The target is a YolD-like family protein from Peribacillus.

Target sequence: MINDRGAKKWTSIMLPEHVKLLSAWTEEQKLVEKPVLDEQELERIRILVMDSLNYTLPIRVVYWKDGLFTKRTGIVAKVDELNKLIKLDLLSGETFIPIDSIKSVRI

Starting minibinder sequence: NPVSPAQMAEFFRLASDLGKAMKAMIRLLRQPSISREEVERVERGHNAVMDRIEAAKARNASNGNVSALYSELIEIAEDALAEFRREVAAQ

Here is the predicted structure of the unmutated complex.
Amino acid sequence: MINDRGAKKWTSIMLPEHVKLLSAWTEEQKLVEKPVLDEQELERIRILVMDSLNYTLPIRVVYWKDGLFTKRTGIVAKVDELNKLIKLDLLSGETFIPIDSIKSVRI
Amino acid sequence: NPVSPAQMAEFFRLASDLGKAMKAMIRLLRQPSISREEVERVERGHNAVMDRIEAAKARNASNGNVSALYSELIEIAEDALAEFRREVAAQ
Repeated sequence: MINDRGAKKWTSIMLPEHVKLLSAWTEEQKLVEKPVLDEQELERIRILVMDSLNYTLPIRVVYWKDGLFTKRTGIVAKVDELNKLIKLDLLSGETFIPIDSIKSVRI
Repeated sequence: NPVSPAQMAEFFRLASDLGKAMKAMIRLLRQPSISREEVERVERGHNAVMDRIEAAKARNASNGNVSALYSELIEIAEDALAEFRREVAAQ
């Protein structure tokens, strides 16, 4: 869910076309905070990530990136514990997801 | 009726087979002759399968019939695997 938390101070005189453009920029800034999960949620995520790695299970990962939640479907190819990343192989390529950015994992 | 261990094992096996077919498709889609549009089409199809699985879970969670859920998941996985194998063979 995306919340708009910001308000910007406006100058007192603006043309209508400039107000429309600024409104579009404001809507593009509907950013959310990085998720904070409890230990039980983190353990469920860890189990599913390892199952995907070990058993080649396709999973759907929802994670935070640049203020928005992104959904990707793929197979975990690597868990990099030193850098706290997972490598997710997608049909369209590969992506690296910080473990602390993950909101949910589902088969 | 409760889900049987056999139903759970069958879904897990089908999901793993689907993942292996997906890995085979990933290798084929990395070939230089494959257009980005073609890759995106295949990915949309697979994401639709994952959406069907999520929808089945949501419907059956409200019904509480875990055995019916697994029967539906098995059917979805069987259909998806067959389709994906056909796509791999056509490449």

All structures and outcomes described here are computed predictions, and none has been measured in an experiment.

## Design 1: positions 12 and 54

The binder swaps Phe12→Tyr/Glu54→Arg score far below the starting design, which remains the incumbent. Originally, Phe12 rests against target Tyr55 and Leu57, and Glu54 forms a salt bridge with target Arg60. The variant cannot be placed reliably on the target. Repulsion between two arginines is a plausible cause, although the hydroxyl added at position 12 may also contribute.

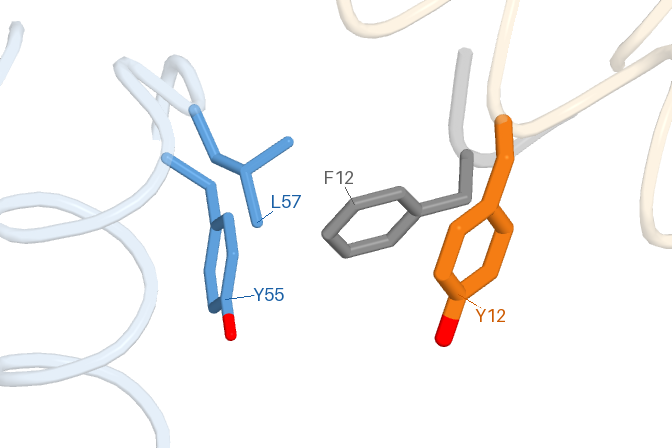
Phe12→Tyr laid onto the incumbent's pose, with the old side chain in gray, the new one in orange, and target Tyr55 and Leu57 in blue. These views use one predicted model apiece and draw its polar contacts as dashes; the description keeps to bonds found in a majority of the models.

## Design 2: positions 25 and 26

Met25→Ser/Ile26→Trp is predicted to be severely damaging. Both original residues lie on binder helix 1 and touch target Leu91, with Ile26 also reaching target Asp89 and Leu90. No dependable binding arrangement emerges after the swaps. Serine may leave the leucine uncovered, or tryptophan may be too bulky for the site.

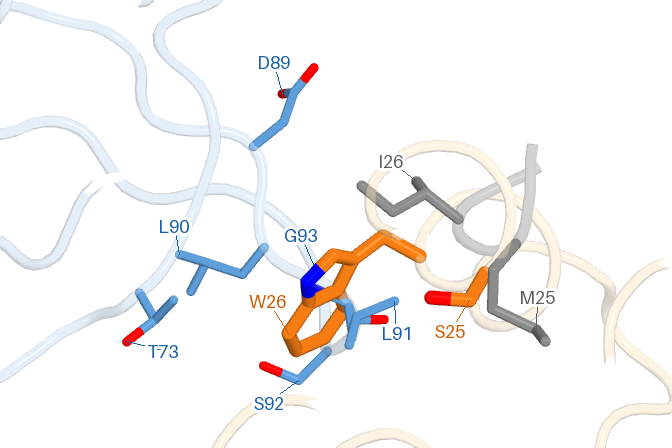
Met25→Ser/Ile26→Trp superimposed on the incumbent's pose, near target Asp89, Leu90 and Leu91.

## Design 3: position 50

Met50→Phe comes out ahead in the prediction and becomes the incumbent. From binder helix 2, methionine contacts target Ile59, Arg60 and Thr73; phenylalanine keeps these and adds target Pro58 and Ile107. Binder Met22 also gains contact with target Leu90. The broad, rigid ring probably covers this partly nonpolar patch more fully than the flexible methionine.

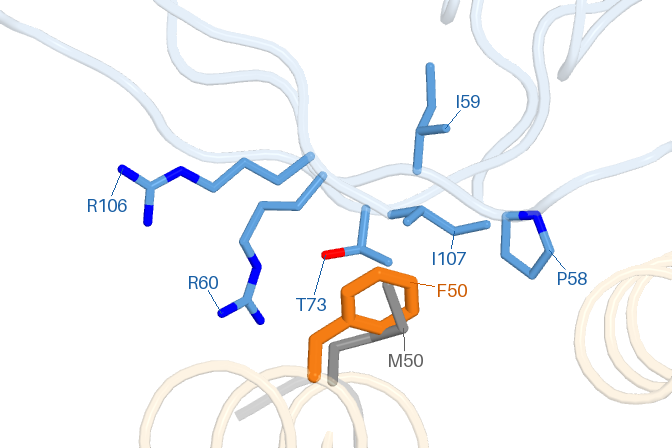
Met50→Phe among target Pro58, Ile59, Arg60, Thr73 and Ile107.

## Design 4: positions 15, 43 and 53

With Ala15→Val/Glu43→Gln/Ile53→Val, predicted binding is much weaker. Val15 sits against target Leu57 and Ile107, Gln43 adds hydrogen bonds to target Thr73 and the backbone of target Leu91 and Ser92, and position 53 still only grazes target Ile107. Elsewhere, binder Lys20 leaves target Thr56, and binder Arg30 loses hydrogen bonds to the backbone of target Leu90 and Leu91. These losses may outweigh the local gains, but no single swap can be blamed.

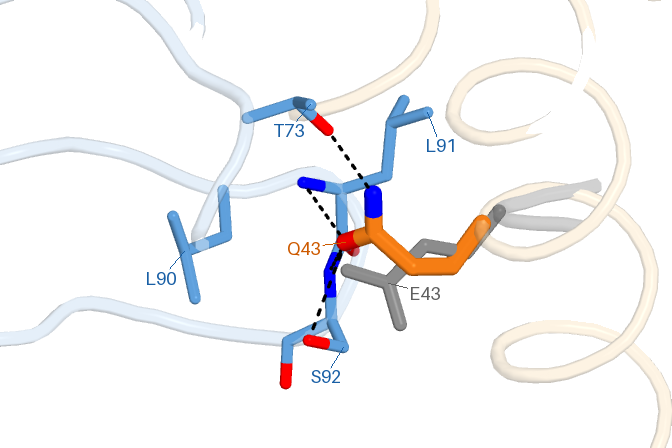
Glu43→Gln beside target Thr73, Leu90, Leu91 and Ser92.

## Design 5: positions 25 and 43

Met25→Leu/Glu43→Leu falls far behind the incumbent in the prediction. Both original side chains touch target Leu91, and Glu43 also hydrogen-bonds to target Ser92. The variant's placement is too uncertain to assign contacts. A leucine side chain cannot make that hydrogen bond, and its branched shape may fit position 25 less well than methionine.

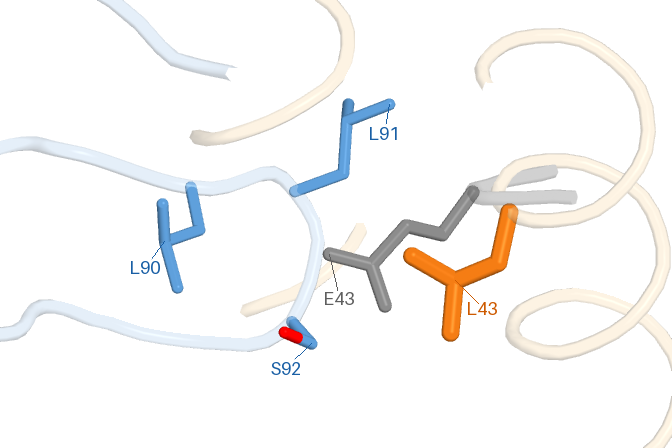
Glu43→Leu overlaid on the incumbent's pose, with target Leu90, Leu91 and Ser92.

## Design 6: positions 22 and 46

Met22→Leu/His46→Phe is predicted to be advantageous, and both swaps join Phe50 in the incumbent. Leu22 retains methionine's contacts with target Ile75 and Leu91 but not with target Gly74 and Leu90. His46 touches target Leu91, whereas Phe46 has no persistent partner on the target.

The binder also shifts, bringing helix 3 into the interface: its Glu72 forms a salt bridge with target Arg60, its Ile76 meets target Thr73, and its Glu83 meets target Leu91. Binder Met25 and Val39 lose contact with target Leu91 and Ser92, respectively. The gain may come from this repositioning, although neither swap is tested alone.

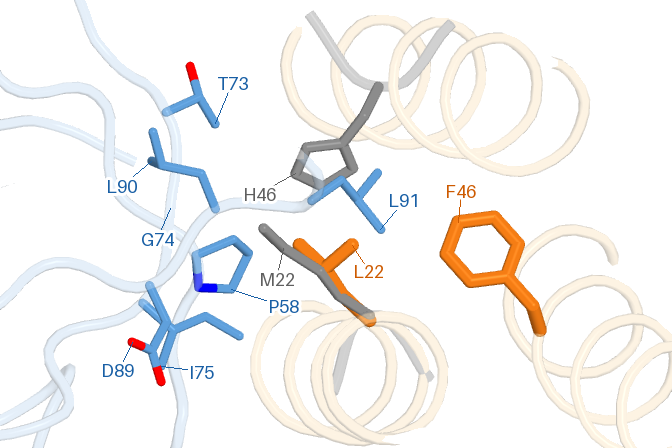
Met22→Leu/His46→Phe with target residues including Gly74, Ile75, Leu90 and Leu91.

## Design 7: positions 19 and 72

The pair Gly19→Asn/Glu72→Gln scores far below the incumbent. Where glycine only brushes the surface, Asn19 contacts target Thr56, Leu57, Pro58 and Ile75 and hydrogen-bonds to the Thr56 backbone. However, binder Phe11, Ser16 and Lys20 lose their respective interactions with target Ile107, Tyr55 and Thr56, and Gln72 gives up the salt bridge to target Arg60. A side chain at position 19 may lever the neighbouring part of helix 1 away.

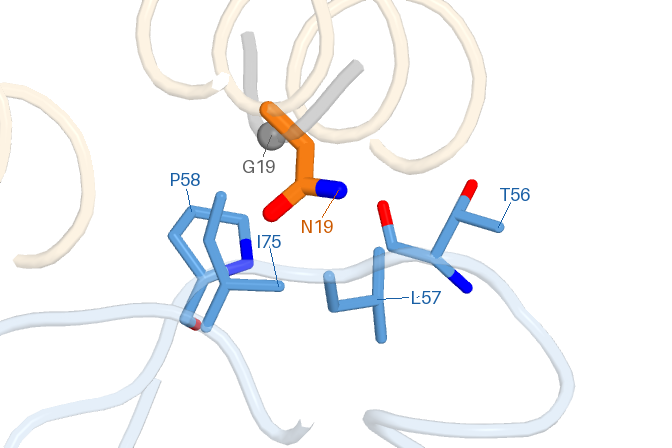
Gly19→Asn facing target Thr56, Leu57, Pro58 and Ile75.

## Design 8: positions 15, 23 and 76

Ala15→Val/Lys23→Val/Ile76→Leu weakens predicted binding. Val15 engages target Leu57, Pro58 and Ile107 more closely than alanine, but Val23 hardly reaches lysine's partner, target Thr56, and Leu76 loses target Thr73. The binder moves, with Val39 and Val42 of helix 2 gaining contacts as Glu72 and Glu83 of helix 3 lose theirs. Withdrawal of helix 3 may account for the decline.

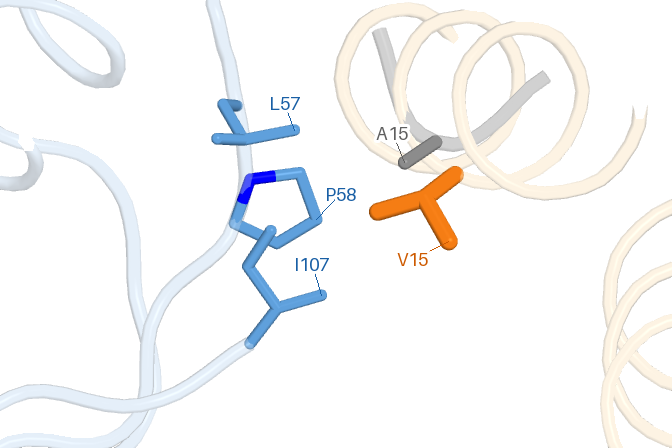
Ala15→Val next to target Leu57, Pro58 and Ile107.

## Design 9: positions 26 and 83

The design carrying Ile26→Val/Glu83→Gln comes out behind in the prediction. Ile26 spans target Asp89, Leu90 and Leu91, while the shorter valine reaches only the last of these. Gln83 touches target Leu91 just as glutamate does, and binder Met25 replaces binder Leu22 against that residue. Reduced coverage at position 26 is the more visible explanation, but removing the charge at position 83 could also matter.

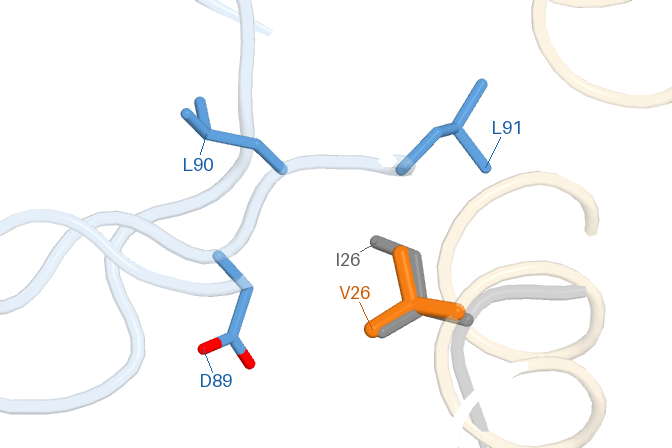
Ile26→Val alongside target Asp89, Leu90 and Leu91.

## Design 10: position 16

Ser16→Met is predicted to be tolerated, scoring about level with the incumbent, and is not carried forward. Serine hydrogen-bonds to the backbone of target Tyr55, whereas methionine lies against that residue. The nonpolar contact appears to compensate for the lost polar one.

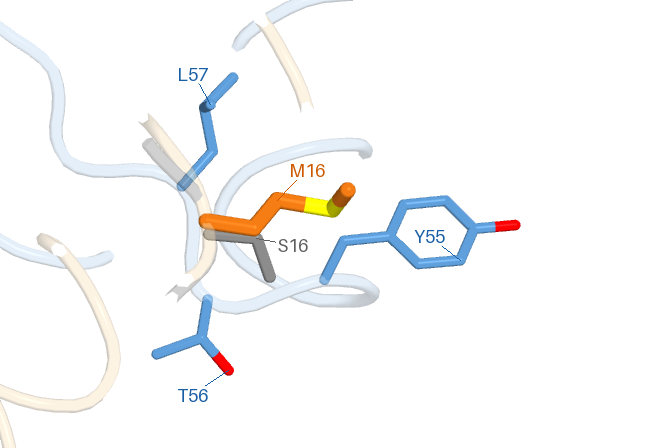
Ser16→Met near target Tyr55, Thr56 and Leu57.

## Design 11: position 20

Lys20→Arg leaves predicted binding essentially unchanged, so lysine stays. Either side chain rests on target Thr56. Both are long and positively charged, and the guanidinium group of arginine seems to find no additional partner here.

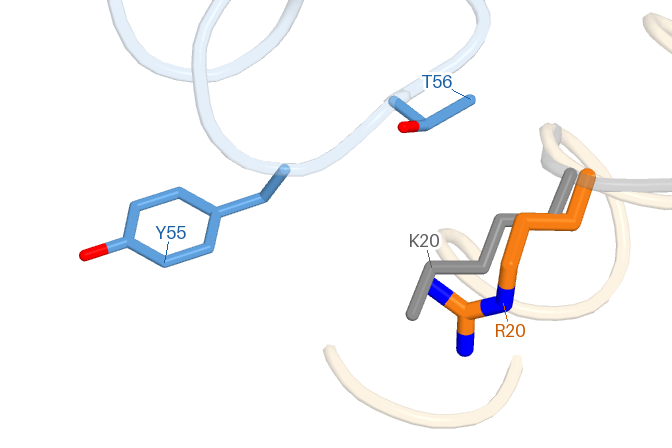
Lys20→Arg with target Tyr55 and Thr56.

## Design 12: positions 31 and 45

Gln31→Arg/Gly45→Glu scores about the same as the incumbent, which is retained. Position 31 lies in a binder loop and position 45 in helix 2, and neither has sustained contact with the target before or after. Binder Phe84 gains contact with target Leu91, without evident benefit.

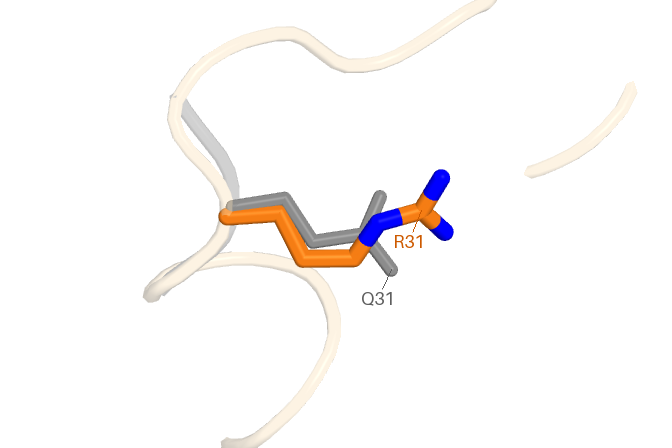
Gln31→Arg, with no target residue near enough to be drawn.

## Design 13: positions 23 and 80

For Lys23→Tyr/Ala80→Leu, the predicted effect is strongly damaging. Tyr23 keeps the contact with target Thr56, adds target Ile75 and hydrogen-bonds to target Asp89. Leu80 lacks even alanine's glancing contact with target Leu91. The binder changes position, separating its Lys20, Glu72 and Ile76 from target Thr56, Arg60 and Thr73, respectively. Either larger side chain could be unseating helix 3, at a cost that the new contacts do not repay.

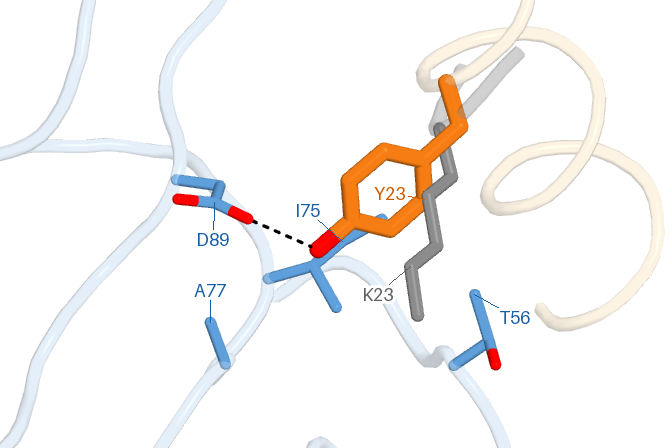
Lys23→Tyr amid target Thr56, Ile75, Ala77 and Asp89.

## Design 14: position 72

Glu72→Leu comes out roughly even in the prediction and is not adopted. The salt bridge to target Arg60 disappears, and leucine only skims target Arg106 and Ile107. This suggests that the bridge is dispensable, and that its loss alone is unlikely to explain designs 7, 8 and 13.

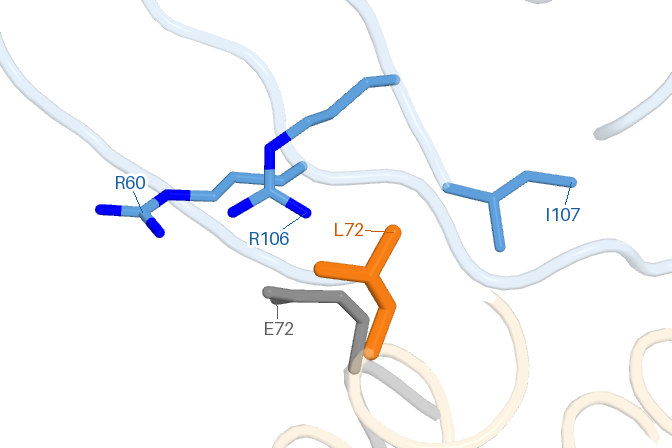
Glu72→Leu near target Arg60, Arg106 and Ile107.

## Design 15: position 30

Arg30→Gly scores below the incumbent. Arginine, at the end of binder helix 1, hydrogen-bonds to the backbone of target Gly93, while glycine makes no lasting contact. The binder shifts, and although its Lys23, Met25 and Val39 gain contacts, helix 3 loses interactions with target Arg60, Thr73 and Leu91. The arginine may therefore help to fix the orientation of the whole binder.

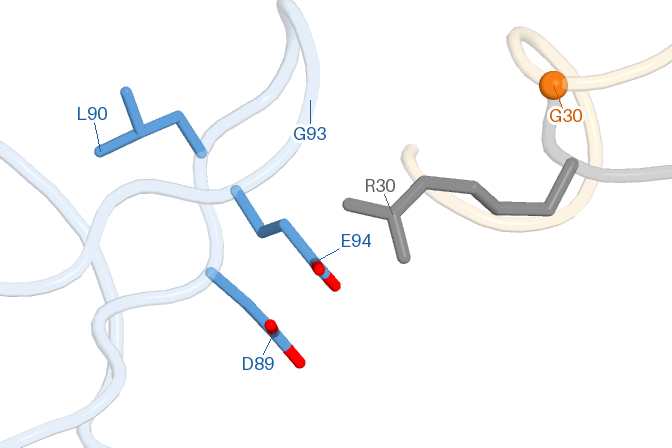
Arg30→Gly opposite target Asp89, Leu90, Gly93 and Glu94.

## Design 16: position 30

With Arg30→Met, predicted binding is far weaker. Methionine offers much of arginine's length but cannot donate its hydrogen bond to target Gly93, and the model finds no convincing placement for the binder. Together with the glycine result, this points to a need for the charged, hydrogen-bonding tip near the acidic target residues Asp89 and Glu94.

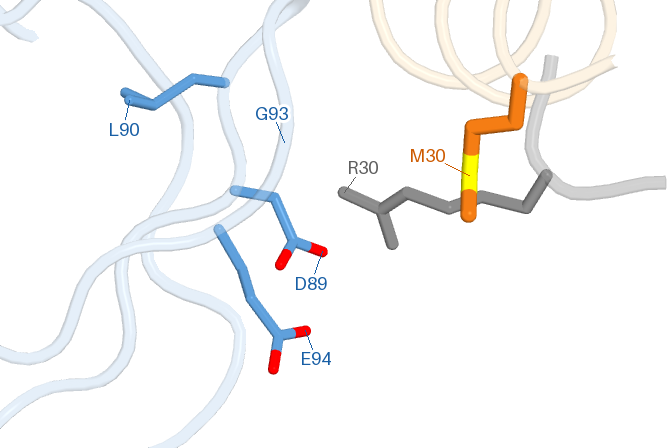
Arg30→Met with target Asp89, Leu90, Gly93 and Glu94.

## Design 17: positions 20 and 83

Lys20→Asp/Glu83→Asp is predicted to be damaging. The short Asp20 retains little of lysine's contact with target Thr56, and binder Lys23 loses that partner too. Asp83 still touches target Leu91, and binder Arg30 gains a salt bridge to target Glu94. Loosening around the threonine may be responsible, as may aspartate's low helix propensity at either site.

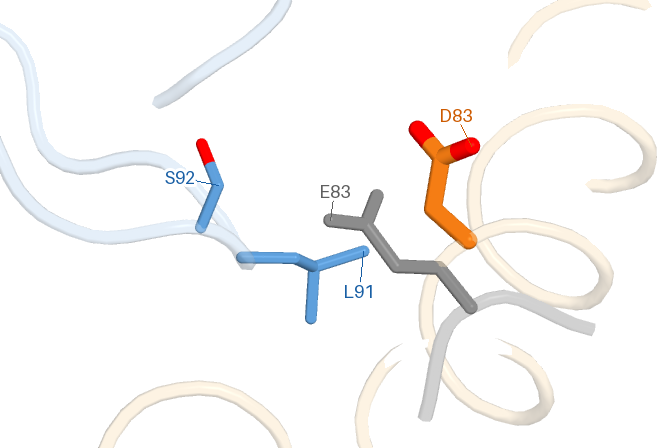
Glu83→Asp beside target Leu91 and Ser92.

## Design 18: positions 22, 72 and 87

Leu22→Met/Glu72→Ser/Glu87→Arg scores above the incumbent and replaces it. The restored Met22 contacts target Pro58, where leucine touches target Ile75 and Leu91. In place of a salt bridge, Ser72 hydrogen-bonds to target Arg60 through both backbone and side chain, and also to the backbone of target Ile107. Arg87 reaches target Ser92, whereas Glu87 has no regular partner.

Binder Lys23 and Met25 also gain contacts with target Ile75 and Leu91, respectively, and binder Arg30 forms a salt bridge with target Glu94. The small serine may let helix 3 approach more closely, but the benefit can only be assigned to the swaps together.

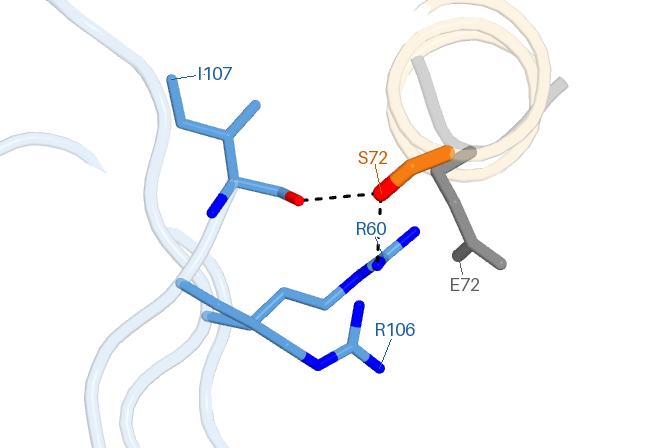
Glu72→Ser next to target Arg60, Arg106 and Ile107.

## Design 19: position 75

The binder swap Glu75→Asp is tolerated in the prediction, with no appreciable change, and the incumbent stands. Glutamate forms a salt bridge from helix 3 to target Arg60, which the shorter aspartate scarcely reaches. Binder Ser72 also loses its side-chain hydrogen bond to that arginine, so neither interaction appears essential.

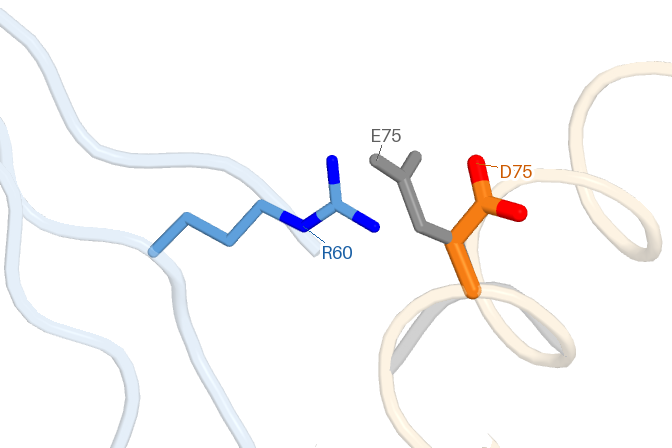
Glu75→Asp facing target Arg60.

## The resulting binder and the target's preferences

Design 18 is the best overall, with the sequence: NPVSPAQMAEFFRLASDLGKAMKAMIRLLRQPSISREEVERVERGFNAVFDRIEAAKARNASNGNVSALYSSLIEIAEDALAEFRRRVAAQ

It scores far above the starting design, and its interface is predicted with confidence. The net swaps are His46→Phe/Met50→Phe/Glu72→Ser/Glu87→Arg, since position 22 has returned to methionine.

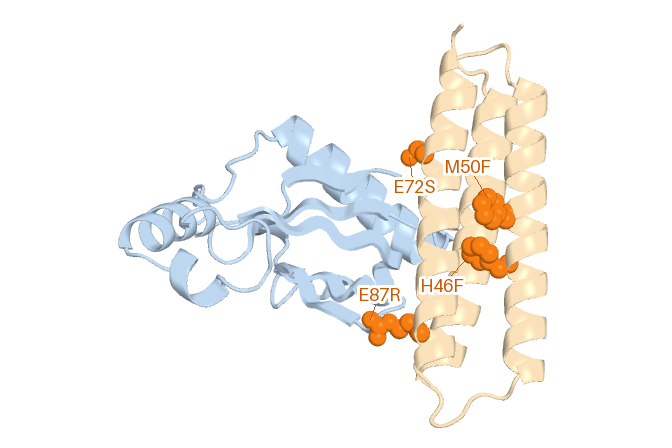
The whole final complex, with the target in pale blue, the binder in pale orange, and side chains that differ from the start as orange spheres.

The predictions favor a binder that meets this target with helices 1 and 3. Helix 2, including the retained Phe46 and Phe50, is no longer part of the final interface. Target Leu91 is surrounded by the binder's nonpolar Met25, Ile26, Leu29 and Phe84, together with Glu83. A second nonpolar region, comprising target Leu57, Pro58 and Ile107, is covered by binder Phe11, Phe12, Met22 and Ile76.

Among the polar positions, the clearest preference is for arginine at binder position 30, which bonds to target Asp89, Glu94 and the Gly93 backbone; both replacements weaken predicted binding. Position 20 accepts lysine or arginine against target Thr56, and position 16 accepts serine or methionine against target Tyr55. A small hydrogen-bonding residue at 72 and arginine at 87 are favored in combination with Met22, while individual salt bridges from helix 3 to target Arg60 appear optional.

The predictions argue against designs that enlarge binder Ala15, Gly19 or Ala80, resize Ile26, replace Lys23 or Met25, or put aspartate at position 20, although each of these cautions rests on combined swaps. Several such designs gain local contacts yet score lower, so a new contact is best sought where it leaves the existing seating of helices 1 and 3 intact.